User: The target is a DUF1934 domain-containing protein from Candidatus Coproplasma: MKVKINIHTAADCGEQNFRTYGELEFSEFGFSVSYRLDGDDCILEFNAVRAVQRRSGRLTFIMEFAEGEETECVLSEGGSNFVFPVFTETLGASISEEGCTLSLDYLQGEERERTALVFIAERWRERDERRVPRRREN

The starting binder is a nanobody, numbered sequentially: QVQLQESGGGLVQAGGSLRLSCVASGRSIRGYIMVWFRQAPGKERKFVAAIFSSNTGSAESVKGRFTISRDNAKNTVHLQMNSLKPEDTAVYYCHSLQQMSPDNYWGKGTQVTVSS

How does it sit?

Advisor: Binder CDR3 lies against target Q53, R55 and a hydrophobic patch including F18, F61 and M63. CDR2 covers target F82, F84 and the loop around E111, while CDR1 reaches D12 and E113. All structures and binding changes here are a computer model's predictions, not measurements.

User: What happens with G to N at position 31, Q to P at position 99 and S to T at position 101?

Advisor: G31's backbone hydrogen-bonds to target E113, Q99 touches Q53, R55, F61 and M63, and S101 bonds to Q16 and R55. The variant is predicted to improve binding and becomes the parent sequence. N31 bonds to target C13, P99 keeps its backbone bonds and adds C73, and T101 meets F18. Extra nonpolar contact may help, though no mutation is isolated.

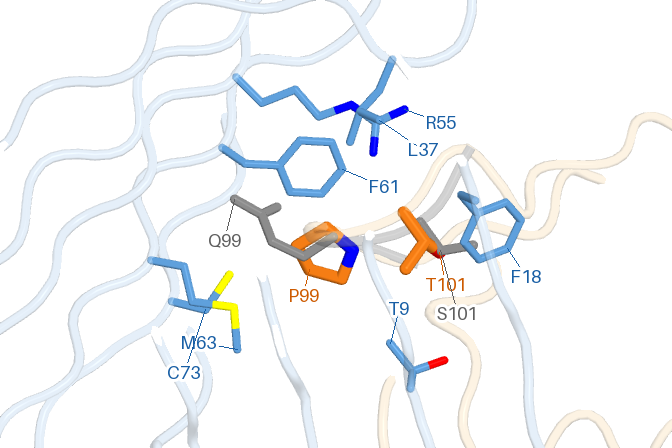
Q to P at position 99 and S to T at position 101, with old side chains gray, new ones orange, and target residues including F18, F61 and C73 blue. The close-ups each come from a single predicted structure, whose polar contacts are dashed; the text counts only contacts that most of the models share.

User: R to K at position 30, I to V at position 33 and F to W at position 52?

Advisor: R30 pairs with target D12 and E113, I33 rests on F82 and F84, and F52 spans those rings, Q108, G109 and E113. Binding is predicted to be greatly impaired. K30 loses the E113 salt bridge, V33 withdraws from both rings, and W52 shifts toward M63, probably disrupting the aromatic packing.

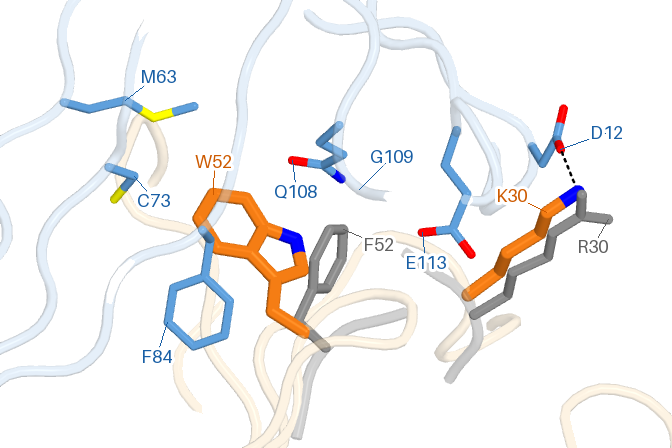
F to W at position 52 and R to K at position 30, near target D12, M63 and F84.

User: F to N at position 52, S to G at position 54 and L to I at position 97?

Advisor: F52 covers target F82 and F84, S54 grazes E110 and E111, and L97 touches F61. Predicted binding is essentially unchanged, so the parent sequence stays. N52 keeps both rings and bonds to Q108, perhaps offsetting its smaller size; G54 and I97 preserve the old contacts.

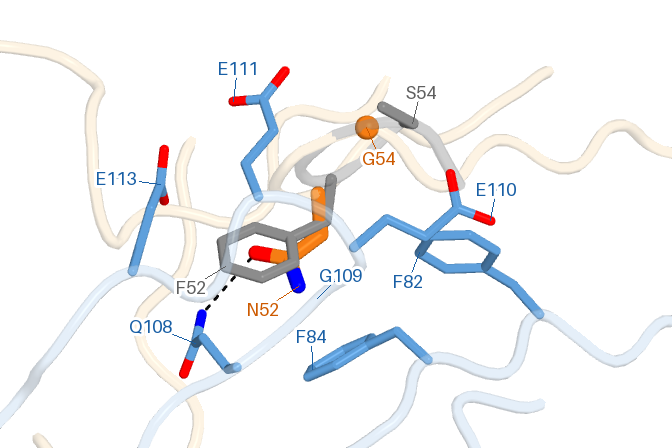
F to N at position 52 and S to G at position 54, near target F82, F84 and Q108.

User: F to L at position 52, S to L at position 53 and M to T at position 100?

Advisor: F52 sits on the target's paired rings, S53 bonds to E111's backbone, and M100 touches Q53, M63, F65 and L117. These are predicted to destabilize the complex severely. L53 loses that bond, L52 reaches fewer partners, and T100 retains only L117, likely underfilling its pocket.

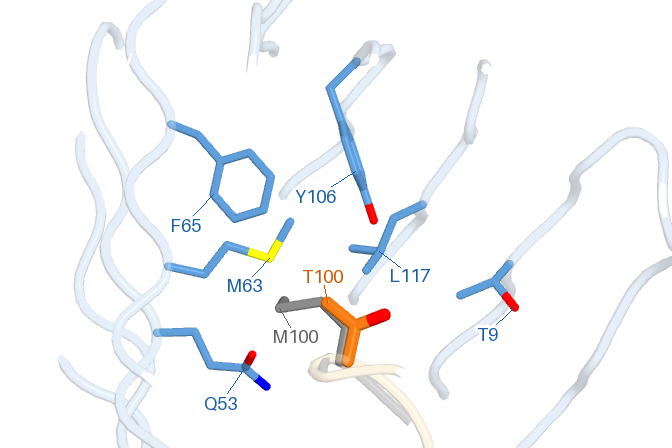
M to T at position 100, near target M63, F65 and L117.

User: T to M at position 56, Q to L at position 98 and P to Y at position 102?

Advisor: T56 skims target F82, Q98's backbone bonds to R55, and P102 touches F18, L37 and D38. The variant is predicted to impair binding sharply. M56 and L98 keep their contacts, but Y102 loses D38, and binder T101 and D103 leave target F18. The larger ring may displace CDR3.

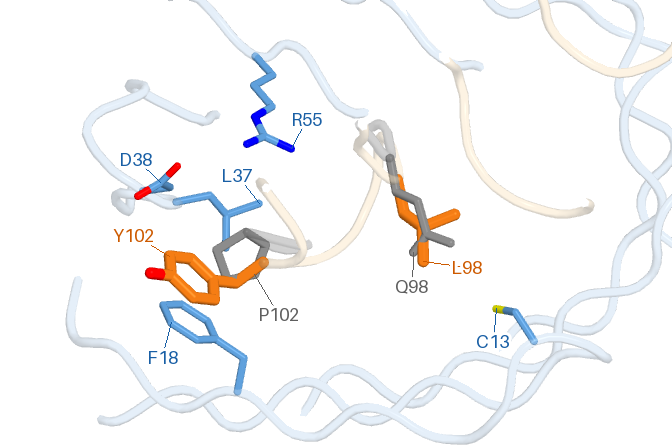
P to Y at position 102 and Q to L at position 98, near target F18, L37 and R55.

User: Y to Q at position 32, G to Y at position 57 and S to N at position 58?

Advisor: In the parent sequence, Y32 and S58 have no consistent partner, and G57 brushes target F82. This set is predicted to impair binding. Y57 gains target S80 and N81, but binder N31 leaves target C13; the contacts offer no clear cause.

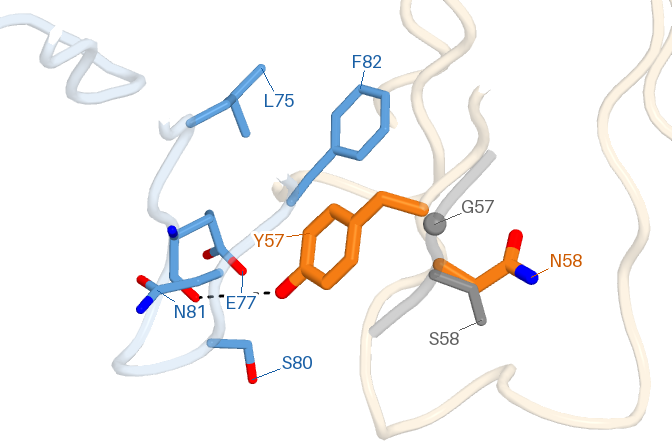
G to Y at position 57 and S to N at position 58, near target S80, N81 and F82.

User: I to V at position 51, F to Y at position 52 and P to S at position 99?

Advisor: I51 grazes target F82, F52 covers F82 and F84, and P99 nestles against F61, M63 and C73. The complex is predicted to be destabilized. V51 and Y52 keep their partners, whereas S99 loses M63 and C73, suggesting that polar serine suits this patch poorly.

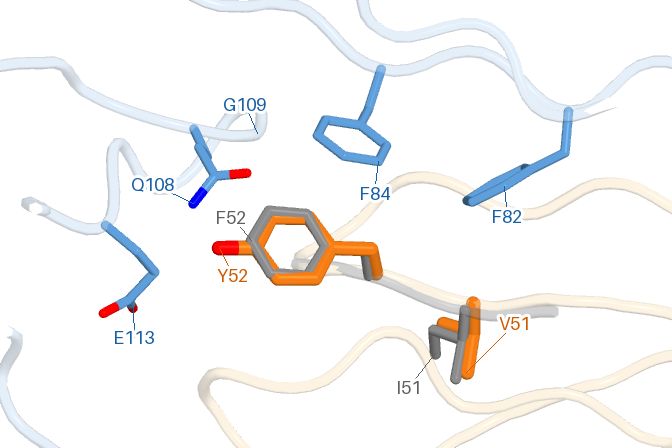
F to Y at position 52 and I to V at position 51, near target F82, F84 and Q108.

User: M to L at position 100, T to Y at position 101 and D to H at position 103?

Advisor: M100 fills the pocket by target F65, while T101 and D103 touch F18. Together they are predicted to impair binding. L100 keeps its partners, Y101 extends to Q16 and N17, and H103 trades F18 for D38. Added bulk around F18 may be unwelcome.

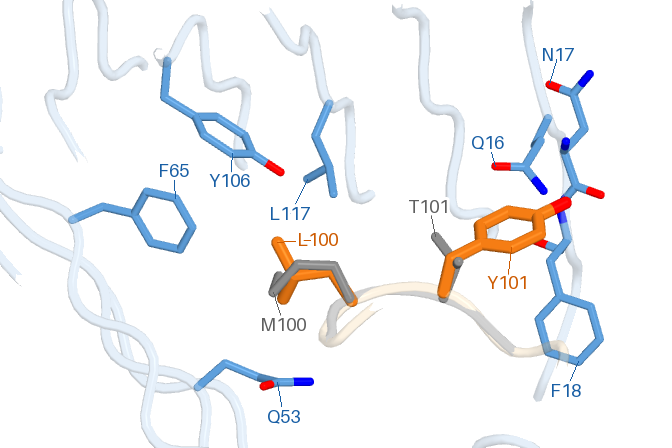
M to L at position 100 and T to Y at position 101, near target N17, F18 and F65.

User: S to P at position 53, G to L at position 57 and P to L at position 102?

Advisor: S53 bonds to target E111, G57 skims F82, and P102 touches F18, L37 and D38. Predicted stability hardly moves, and the parent sequence stays. L102 keeps those partners, and L57's packing on S80, N81 and F82 may offset P53's lost bond.

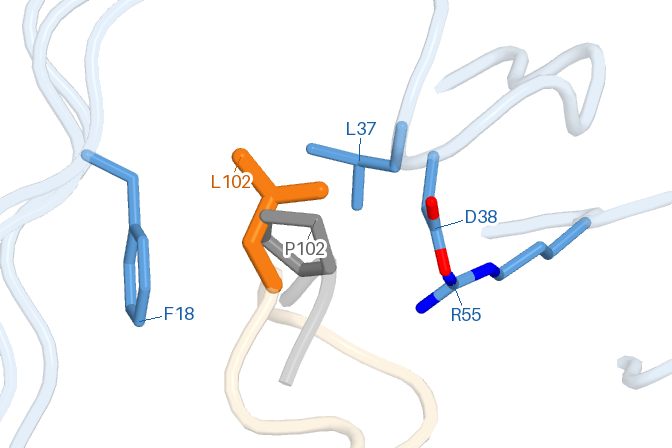
P to L at position 102, near target F18, L37 and D38.

User: R to Y at position 30, I to L at position 51 and N to L at position 55?

Advisor: R30 pairs with target D12 and E113, I51 brushes F82, and N55 touches F82 and F84 while bonding to E110's backbone. The variant is predicted to destabilize the complex. Y30 swaps salt bridges for hydrogen bonds, and L51 changes little. L55 still packs but cannot make the side-chain bond, a plausible cost.

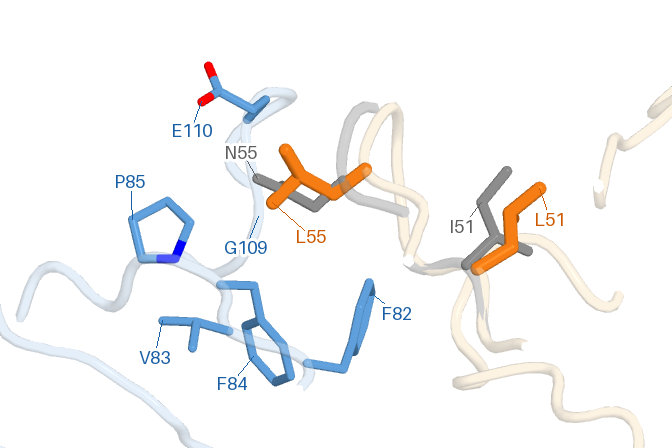
N to L at position 55 and I to L at position 51, near target F82, F84 and E110.

User: S to I at position 53, T to V at position 56 and G to F at position 57?

Advisor: S53 bonds to target E111; T56 and G57 only graze F82. Binding is predicted to be heavily impaired. I53 loses the bond, V56 adds nothing, and F57 settles on target S80 and F82 as binder F47 and A50 lose them, possibly through crowding.

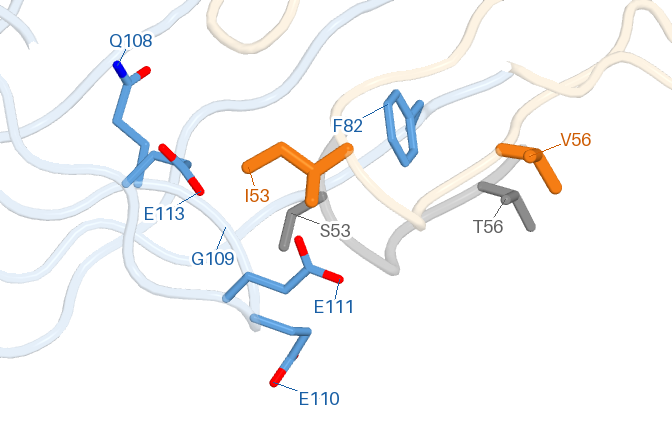
S to I at position 53 and T to V at position 56, near target F82, E111 and E113.

User: R to Y at position 30, S to A at position 53 and N to D at position 55?

Advisor: R30 pairs with target D12 and E113, while S53 and N55 bond to the E111 and E110 backbones. These are predicted to impair binding. Y30 again forgoes the salt bridges, A53 loses its bond, and D55 leaves F84 and puts negative charge beside E110, probably causing repulsion.

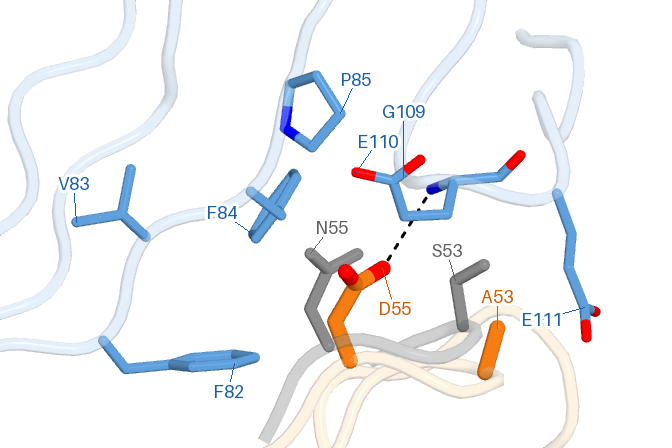
N to D at position 55 and S to A at position 53, near target F84, E110 and E111.

User: N to M at position 31, S to H at position 54 and N to Y at position 104?

Advisor: N31 bonds to target C13, S54 skims E110 and E111, and N104 skims D38 and R55. The complex is predicted to be destabilized. M31 packs without bonding, H54 leans on both glutamates, and Y104 meets D38. Bulk without hydrogen bonds may suit these polar surfaces poorly.

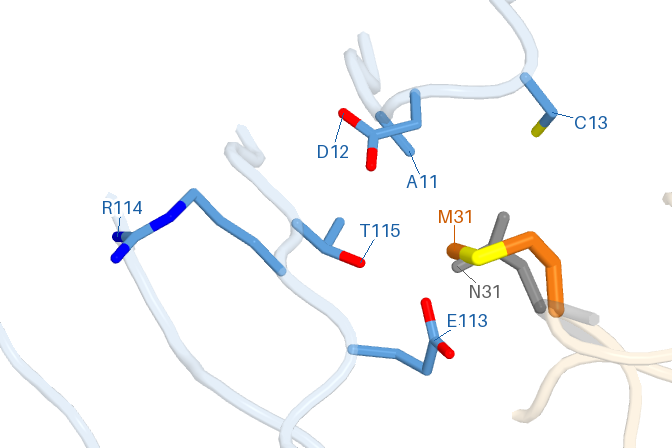
N to M at position 31, near target C13 and E113.

User: F to K at position 52, S to F at position 53 and T to L at position 101?

Advisor: F52 covers target F82 and F84, S53 bonds to E111, and T101 touches F18 and R55. The combination is predicted to impair binding. K52 pairs with target E113 as binder R30 lets go, so little is likely gained. F53 loses its bond, and L101 leaves F18 for I7, T9 and Q16.

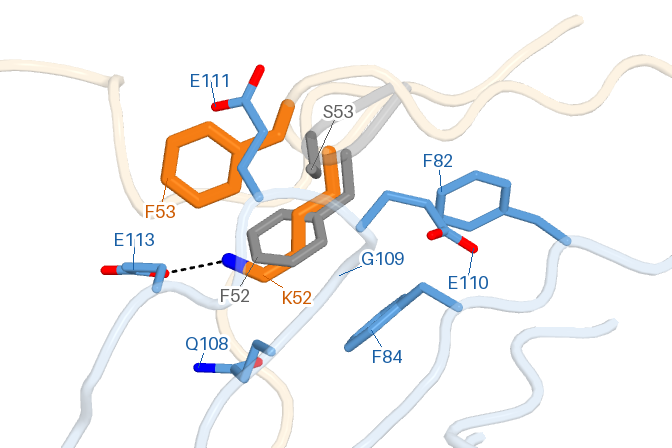
F to K at position 52 and S to F at position 53, near target F84, E111 and E113.

User: R to S at position 30, S to G at position 54 and N to R at position 104?

Advisor: R30 pairs with target D12 and E113, S54 grazes E110 and E111, and N104 grazes D38 and R55. This variant is predicted to stabilize the complex and becomes the parent sequence. S30 and G54 make little contact, while binder N31 now bonds to target E113. R104 forms salt bridges with D38 and D40, plausibly outweighing repulsion from nearby R55.

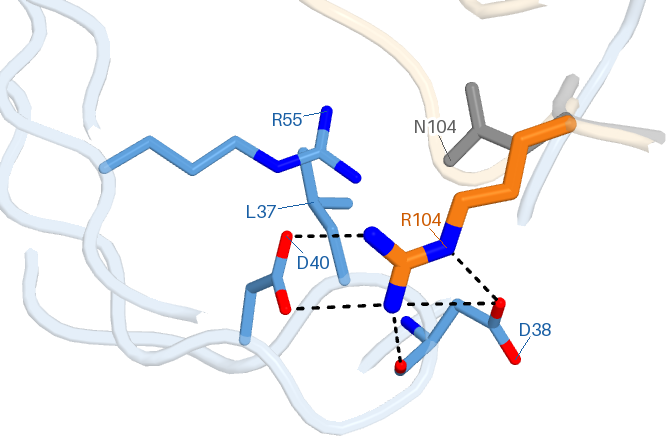
N to R at position 104, near target D38, D40 and R55.

User: N to Q at position 31, A to L at position 50 and S to D at position 53?

Advisor: N31 bonds to target E113 and T115, A50 touches F82, and S53 now bonds to the backbone at Q108 and E110 through E113. Binding is predicted to be severely impaired. Q31 loses T115, L50 adds L75, and D53 keeps fewer bonds and is probably repelled by E111.

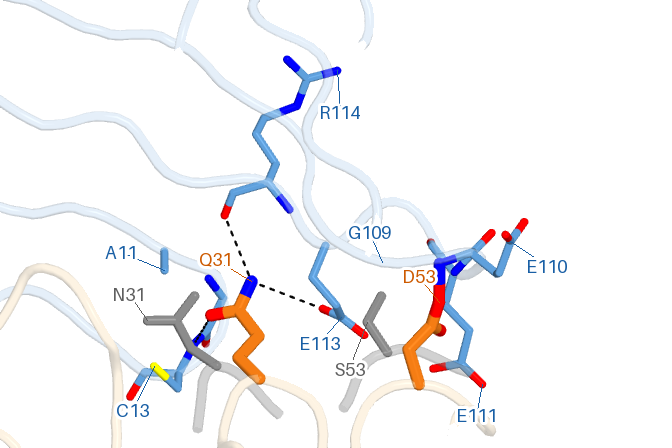
S to D at position 53 and N to Q at position 31, near target C13, E111 and E113.

User: I to V at position 33, S to T at position 53 and P to L at position 99?

Advisor: I33 rests on target F82 and F84, S53 grips the acidic loop, and P99's backbone bonds to Q53 and R55. These are predicted to destabilize the complex greatly. V33 pulls away, T53 bonds only to E110, and L99 reaches F84 but loses Q53. The fit here seems sensitive to shape.

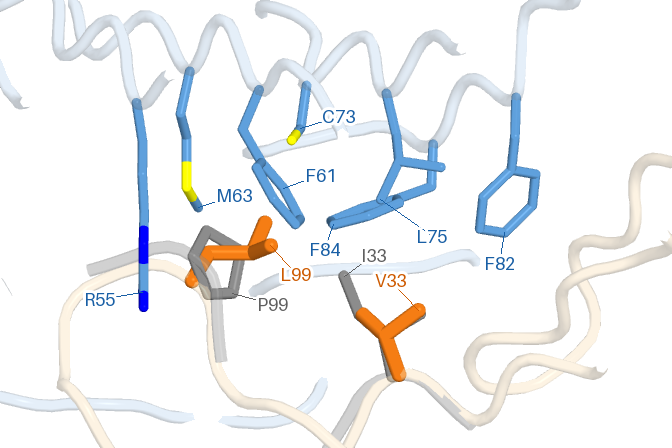
P to L at position 99 and I to V at position 33, near target F61, F82 and F84.

User: Which design comes out best?

Advisor: The one carrying S30, N31, G54, P99, T101 and R104 is predicted to bind far better than the start, with a confidently modelled interface: QVQLQESGGGLVQAGGSLRLSCVASGRSISNYIMVWFRQAPGKERKFVAAIFSGNTGSAESVKGRFTISRDNAKNTVHLQMNSLKPEDTAVYYCHSLQPMTPDRYWGKGTQVTVSS

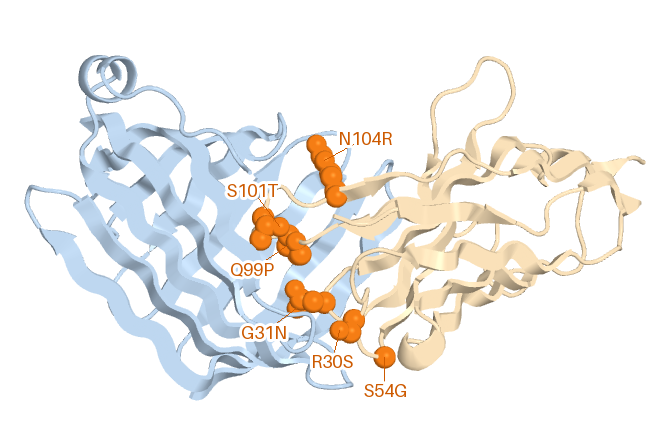
The final complex, with the target pale blue, the binder pale orange and changed side chains as orange spheres.

User: What does this target want from a binder?

Advisor: In CDR3, the predictions favor proline at 99 against target F61, M63 and C73, a long hydrophobic side chain at 100, compact threonine at 101 beside F18, and positive charge at 104 facing D38 and D40. They favor binder I33 and F52 on target F82 and F84, with small polar residues at binder 31, 53 and 55 bonding to the acidic loop and its neighbors. They disfavor acids or bulky hydrophobics at 53 and 55, valine at 33, and aromatic rings at 57, 101 and 102. Because mutations always come in groups, each single-position preference remains an inference.